Nanobody variants against a ribonuclease P protein

The target is the ribonuclease P protein component from an unclassified Acidobacteriota bacterium.

Target sequence: MDKLLRRSDFKRVYAGGAKVVGRYLVIFALAGDGEMRRLGITATRKIGGAVVRNRARRRIRELARSREALLEGWGGEIVVNVRRACAEVAWNALAEDFERCVKRARTAPRPPVS

Starting nanobody, numbered sequentially rather than by an antibody scheme: QVQLQESGGGLVQAGGSLRLSCAASGRTSNLYMMAWFRQTPGKEREFVAAIFWNDDDTLYADSVKGRLTISRGNAKNTVSLQMNVLKPDDTAVYYCAALVIEDDPFDRYWGQGTQVTVSS

Modelled complex:
């Protein structure tokens, strides 16, 4: 899954994307026209210091890579906002939460955004 | 924790104009974005326009670009949607939305909606 790099792309996803709330993360998903998929990760200072935030980002990047098959046939942009416990919760618990949220996000209503 | 109240809806002939307003109250110190969506019966809620609170940047749906303008209103924590050259296709319930990014989880709040009807 490619990286979401531009601030304007984050804004588009936050403005128009479907919001799915998980136990350890929140997903904003904005469906696109093709099968290109991009991922952005937001880890605010509320969840901890730099070490904690970087661990959370690494865990989400790994799940996005290893679980990408759940998005087969879907294209668009995803922003994952990590919650406080994302960095430290057991791997299997985080993975189940991520999988549940992704499955819901791909089926949620998707308003068009320019 | 954030309450949104829309106003300014009504009936207008095609080619006419309306101005919608939305006021945010409650825990508004950490607003990230305010936006307008619209919905016709039997369809999904459609994004119309957004304004970002810290830099006043704006986004528009392609279908409304050049005709609708989102801006800060005169009153504190208020946004307006100026709607010009209205078409029958613009008929919908218009909802105000707000995103508060510092809450955990990040919350999106909705108003009750205001009806806009454009007659031919």
């Amino acid at each position: 899954m490619d990286k979401l790099l531009r601030r304007s792309d984050f804004k588009r996803v936050y403005a128009g994307g479907a919001k799915v709330v998980g136990r350890y993360l929140v997903i904003f998903a904005l469906a696109g026209d093709g099968e290109m998929r991009r991922l952005g990760i937001t880890a605010t200072r509320k969840i901890g210091g730099a070490v904690v935030r970087n661990r959370a980002r690494r865990r989400i990047r790994e799940l996005a890579r290893s679980r990408e098959a759940l998005l087969e046939g879907w294209g668009g942009e995803i922003v994952v906002n990590v919650r406080r416990a994302c960095a430290e919760v057991a791997w299997n618990a985080l993975a189940e939460d991520f999988e549940r949220c992704v499955k819901r996000a791909r089926t949620a209503p998707r308003p068009p955004v320019s | 924790q954030v309450q949104l109240q829309e106003s300014g809806g009504g009936l207008v002939q095609a080619g006419g104009s309306l101005r919608l307003s939305c006021a945010a109250s409650g825990r508004t110190s950490n607003l990230y974005m305010m936006a307008w969506f619209r919905q016709t019966p039997g369809k999904e809620r459609e994004f119309v326009a957004a304004i970002f609170w810290n830099d006043d940047d704006t986004l528009y749906a392609d279908s409304v670009k050049g005709r609708l303008t989102i801006s800060r209103g005169n009153a504190k924590n208020t946004v307006s949607l100026q709607m010009n050259v209205l078409k029958p296709d613009d008929t919908a319930v218009y909802y105000c939305a707000a995103l508060v990014i510092e809450d955990d989880p990040f919350d999106r709040y909705w108003g009750q909606g205001t009806q806009v009807t454009v007659s031919s």

All structures and binding effects here are computed, reflecting a model's assessment of each interface rather than any measurement.

What does p.Phe106Trp/p.Arg108Trp do in the nanobody's CDR3?

Result: It is predicted to destabilize the complex, and the starting design remains the current lead. Originally, Phe106 rests against target Phe28 and makes a backbone hydrogen bond to Lys19, while Arg108 hydrogen-bonds to the target backbone at Tyr14 and Gly17. The variant has no reliable placement; two tryptophans may be too bulky.

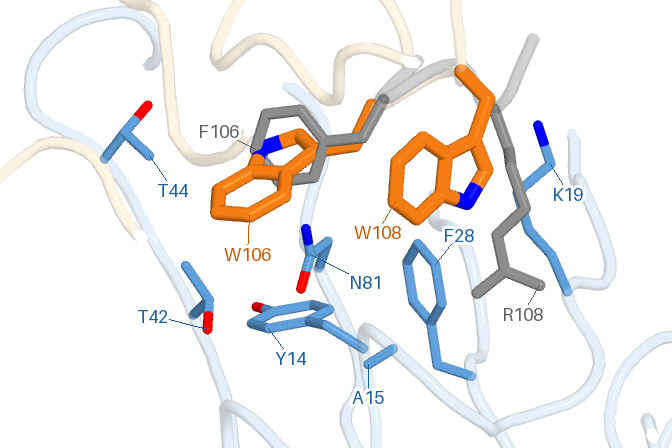
Changes p.Phe106Trp/p.Arg108Trp near target Tyr14, Lys19 and Phe28, with old side chains gray, new ones orange and target residues blue. The close-ups each come from a single predicted structure, whose polar contacts are dashed; the discussion ignores those that don't recur across predictions.

How does p.Asp104Glu/p.Arg108Phe fare in the same loop?

Result: It is predicted to boost binding and becomes the current lead. Asp104's salt bridge with target Arg83 gives way to the longer Glu104 lying against Arg83 and hydrogen-bonding to the Arg84 backbone. Phe108 loses arginine's hydrogen bonds and only grazes target Tyr14, Lys19 and Phe28. Contacts with the target's tail also rearrange, and neither change can be credited alone.

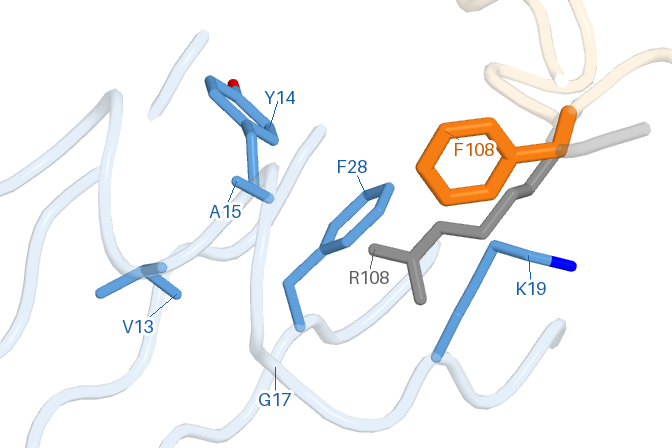
Change p.Arg108Phe beside target Tyr14, Gly17, Lys19 and Phe28.

What follows from p.Phe52Leu/p.Asp107Leu, in CDR2 and CDR3?

Result: The variant is far less likely to bind, by the model. In the current lead, Phe52 lies against target Lys11 and Asp107 forms a salt bridge with target Lys19. Leucines offer neither a flat ring nor a charge, but with no dependable pose, the loss cannot be apportioned.

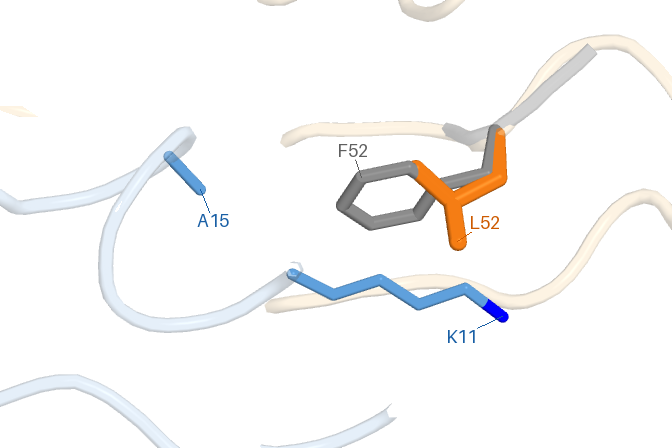
Change p.Phe52Leu, overlaid on the earlier pose, near target Lys11 and Ala15.

What happens with p.Pro105Val in CDR3?

Result: This change is predicted to stabilize the complex and is carried forward. Pro105 only brushes target Val26 and Arg83, whereas Val105 sits against both and Asn81. The pose shifts, bringing binder Glu104 against target Ile47 and binder Phe106 against target Tyr14. A branched hydrophobic side chain, on a backbone freed from proline's ring, probably fits this patch better.

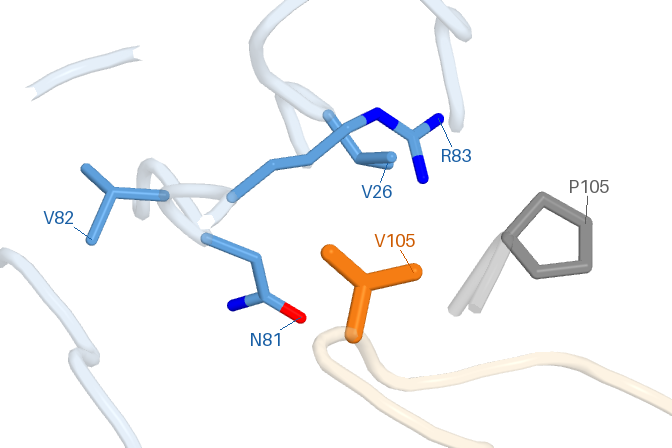
Change p.Pro105Val beside target Val26, Asn81 and Arg83, with the old binder overlaid on the new pose.

How does CDR3 respond to p.Asp107Ser?

Result: Predicted binding diminishes sharply. The salt bridge to target Lys19 dwindles to a faint contact with the short, neutral serine. Binder Glu104 also loses its hydrogen bond to the target's Arg84 backbone.

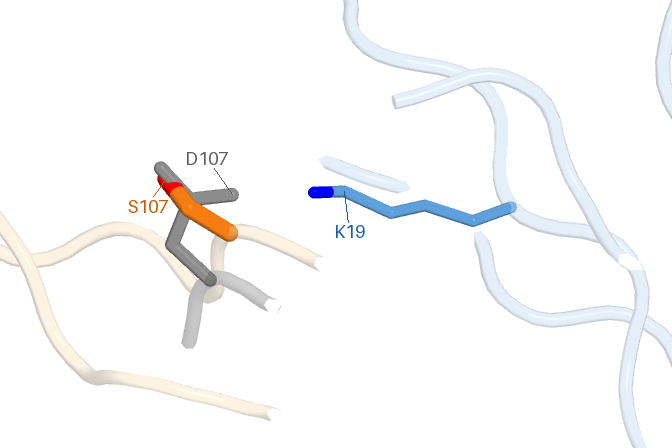
Change p.Asp107Ser beside target Lys19.

What is the effect of p.Phe52Val in CDR2?

Result: It is expected to hurt badly. Phe52 lies along Lys11 on a target helix, and with valine the model cannot settle on a pose. The smaller side chain probably cannot cover the lysine's long hydrocarbon stem as the ring does.

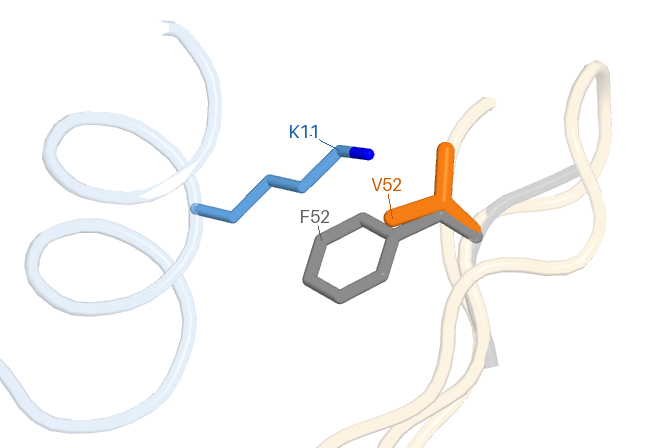
Change p.Phe52Val, overlaid on the earlier pose, beside target Lys11.

What does p.Phe106Tyr do in CDR3?

Result: It is predicted to destabilize the complex severely. Phe106 nestles among target Tyr14, Phe28, Thr42 and Asn81, with a backbone hydrogen bond to Asn81. Tyrosine adds only a hydroxyl, yet no trustworthy pose emerges, suggesting little room for extra bulk or a buried polar group.

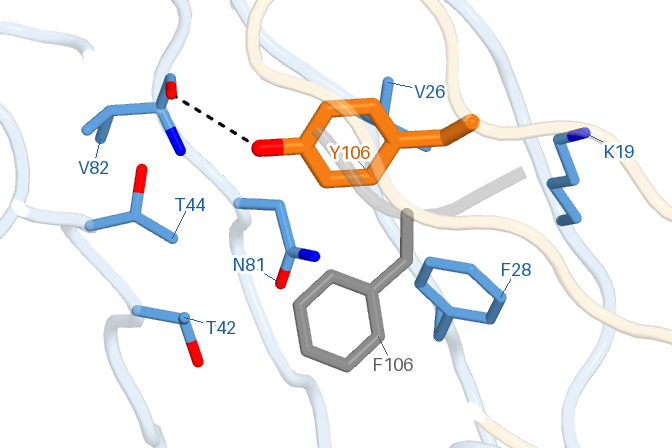
Change p.Phe106Tyr near target Phe28, Thr42 and Asn81.

What comes of p.Asp107Met/p.Phe108Met in CDR3?

Result: Predicted binding is about the same, and the current lead is kept. Met107 gives up the salt bridge to target Lys19 and finds no lasting partner, but Met108 leans on Lys19, where Phe108 lay against target Phe28. Binder Asp103 gains a backbone hydrogen bond to target Thr44, while Glu104 loses its bond to target Arg84. The new contacts may offset the losses.

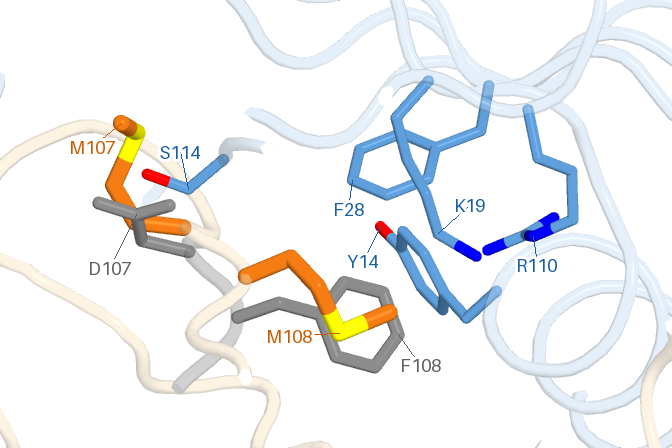
Changes p.Asp107Met/p.Phe108Met near target Tyr14, Lys19 and Phe28.

How does p.Tyr32Val/p.Asp57Asn fare, in CDR1 and CDR2?

Result: By the model, binding becomes much less likely. The variant removes the Tyr32 ring that rests on target Tyr14 and the Asp57 charge that pairs with target Lys11. It has no dependable pose, and either loss could be responsible.

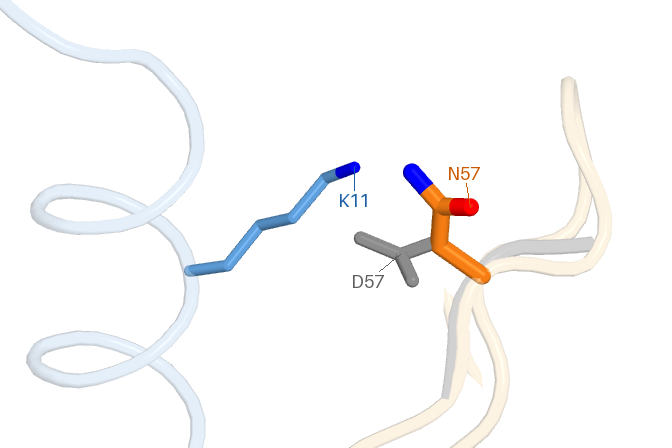
Change p.Asp57Asn, overlaid on the earlier pose, beside target Lys11.

What happens with p.Tyr32Trp/p.Val105Ile, in CDR1 and CDR3?

Result: The pair is predicted to diminish binding greatly. Both changes enlarge residues already in contact, Tyr32 with target Tyr14 and Val105 with target Val26, Asn81 and Arg83. Crowding at either site is plausible, but no reliable pose is available to show it.

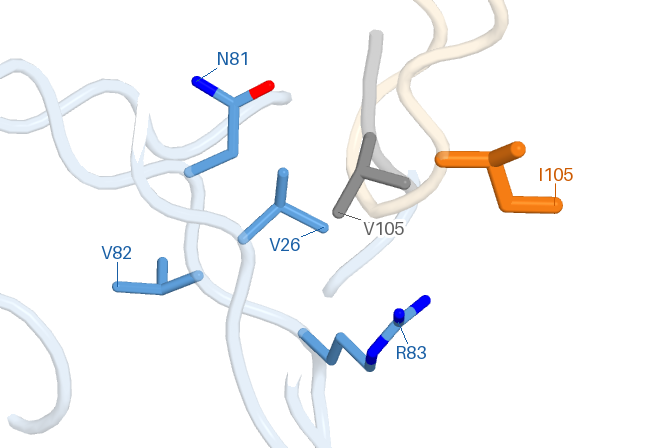
Change p.Val105Ile, overlaid on the earlier pose, near target Val26, Asn81 and Arg83.

What follows from p.Asp57Pro/p.Asp103Gln, in CDR2 and CDR3?

Result: These changes are expected to hurt considerably. Asp57 forms a salt bridge with target Lys11, while Asp103 only skims target Thr44 and Lys46. The model cannot place the variant with confidence. Losing two negative charges against a basic surface may be costly, and proline could also distort CDR2.

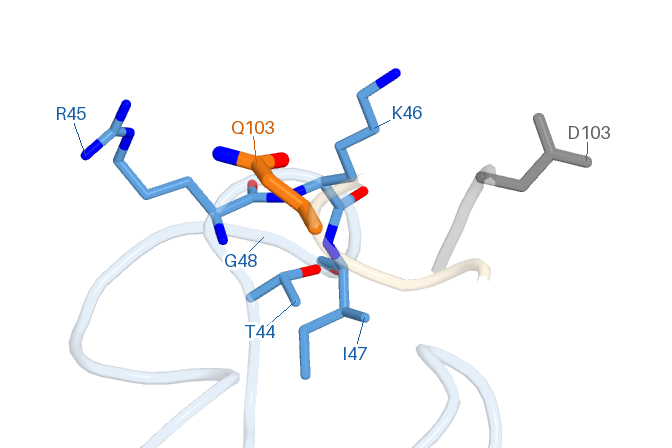
Change p.Asp103Gln, overlaid on the earlier pose, near target Thr44 and Lys46.

What is the effect of p.Phe108Arg in CDR3?

Result: It is expected to help, and this variant becomes the current lead. Phe108's contact with target Phe28 is exchanged for the starting arginine's hydrogen bonds to the backbone of target Tyr14 and Gly17. Arginine suits exposed carbonyl oxygens where a helix ends. In hindsight, Glu104 may have driven the earlier paired gain, though it was never tested alone.

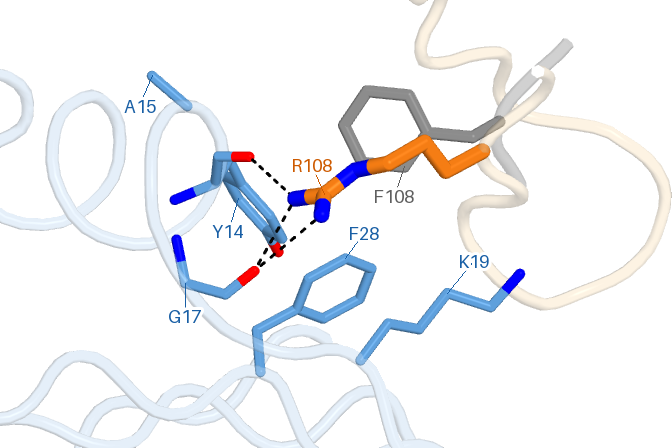
Change p.Phe108Arg beside target Tyr14, Gly17 and Phe28.

How does CDR1 respond to p.Tyr32Glu?

Result: The complex is predicted to be destabilized. Tyr32 rests against target Tyr14, whereas Glu32 makes no consistent contact. Even on this basic target, a negative charge apparently cannot replace that ring contact.

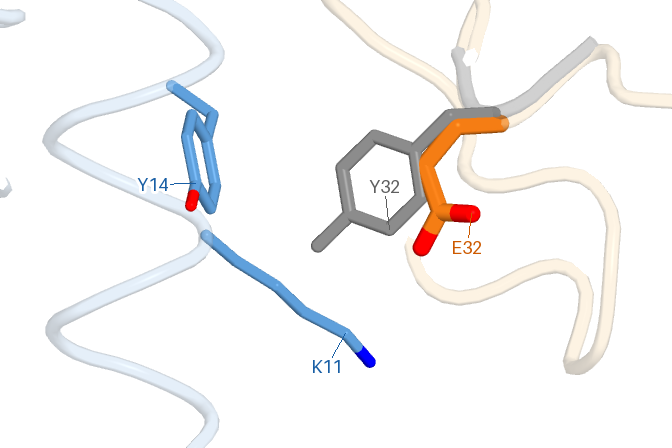
Change p.Tyr32Glu near target Lys11 and Tyr14.

What does p.Arg108Glu do in CDR3?

Result: The model finds this variant far less likely to bind. Arg108 hydrogen-bonds to the target backbone at Tyr14 and Gly17, and with glutamate no convincing pose appears. A carboxylate cannot donate those bonds and would probably repel the carbonyl oxygens.

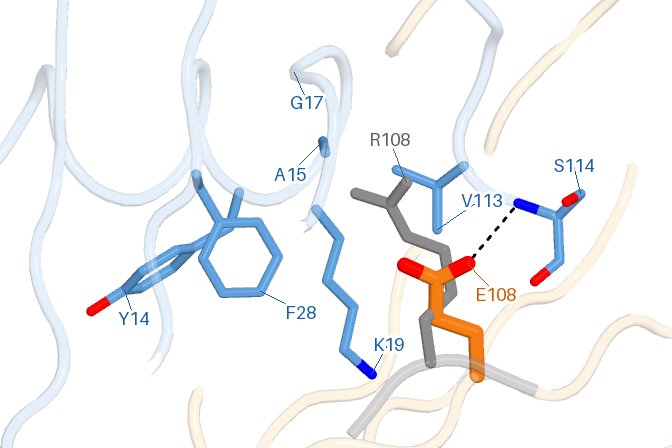
Change p.Arg108Glu near target Tyr14, Gly17 and Lys19.

What comes of p.Tyr32Val/p.Arg108Leu, in CDR1 and CDR3?

Result: A large drop in binding is predicted. Val32 fails to keep tyrosine's contact with target Tyr14, and Leu108 trades the hydrogen bonds to Tyr14 and Gly17 for a glancing touch on target Lys19. Both changes loosen the grip around Tyr14, so both may contribute.

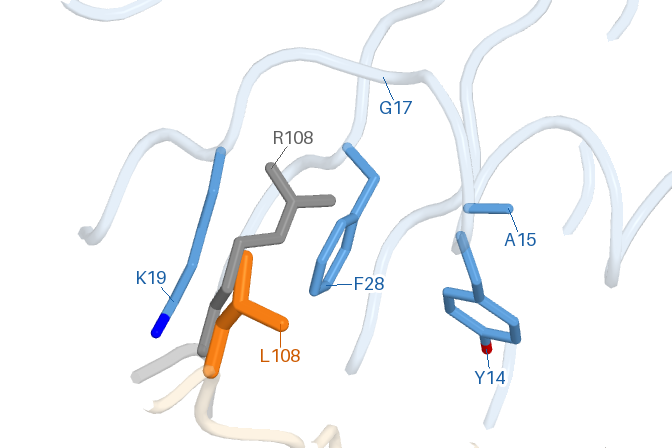
Change p.Arg108Leu near target Tyr14, Gly17 and Lys19.

How does p.Asp107Tyr fare in CDR3?

Result: It is predicted to destabilize the complex markedly. Tyr107 scarcely reaches target Lys19, aspartate's salt-bridge partner. Binder Val105 loses contact with target Asn81, and Phe106's backbone hydrogen bond moves from Asn81 to Lys19. As with serine, the lost salt bridge seems to go uncompensated.

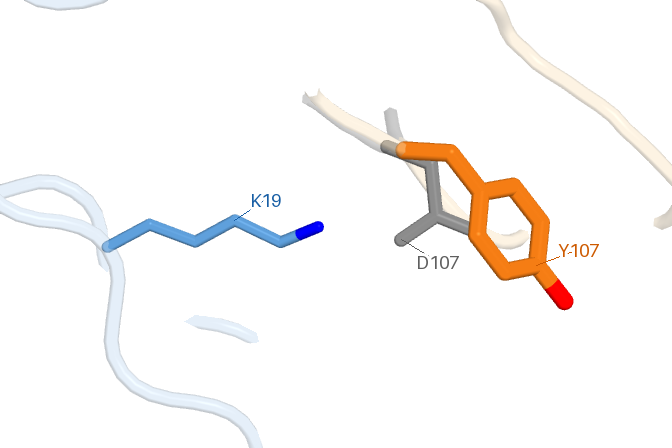
Change p.Asp107Tyr beside target Lys19.

What happens with p.Val105Ala in CDR3?

Result: The change is expected to hurt, so the current lead stands. Ala105 still touches target Val26 and Asn81 but loses Arg83. Binder Asp103 and Phe106 gain backbone hydrogen bonds to target Thr44 and Lys19, apparently too little to make up for the smaller side chain.

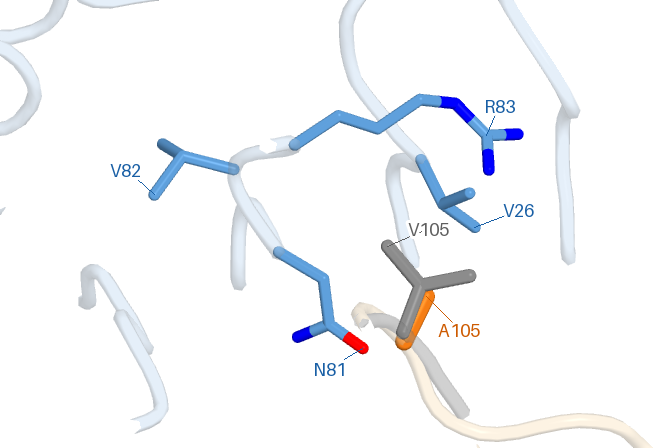
Change p.Val105Ala beside target Val26, Asn81 and Arg83.

The best design overall carries p.Asp104Glu/p.Pro105Val, with Arg108 restored. It has a confidently modelled interface and is predicted to bind far better than the starting nanobody.

Final sequence: QVQLQESGGGLVQAGGSLRLSCAASGRTSNLYMMAWFRQTPGKEREFVAAIFWNDDDTLYADSVKGRLTISRGNAKNTVSLQMNVLKPDDTAVYYCAALVIEDEVFDRYWGQGTQVTVSS

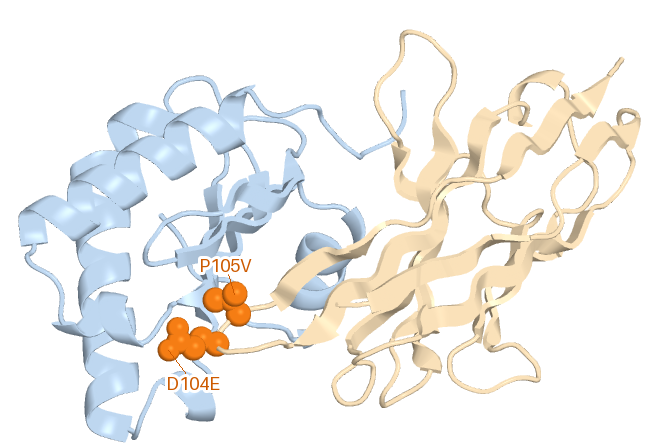
The whole final complex, target pale blue and binder pale orange, with the side chains changed by p.Asp104Glu/p.Pro105Val as orange spheres.

The predictions favor a binder whose CDR3 combines close packing with well-placed polar groups. They prefer glutamate at 104, reaching target Ile47, Arg83 and the Arg84 backbone; valine at 105, against Val26, Asn81 and Arg83; and phenylalanine at 106, against Tyr14 and Phe28. Position 107 is best kept as aspartate for target Lys19, although a double methionine variant tolerated its loss. Position 108 favors arginine, a hydrogen-bond donor for the target backbone at Tyr14 and Gly17.

Along the target helix, the model favors keeping binder Tyr32 against Tyr14 and Phe52 against Lys11. Binder Asp55 and Asp57 also pair with Lys11, though Asp55 was never changed and Asp57 never alone.

The changes to avoid, by these predictions, are shrinking 52 or 105, adding a hydroxyl at 106, putting serine or tyrosine at 107, and placing glutamate at 32 or 108. Larger side chains at 32, 105 and 106 also fared poorly, but only in paired changes. Charge appears to help where it meets a specific partner, rather than anywhere on this basic surface.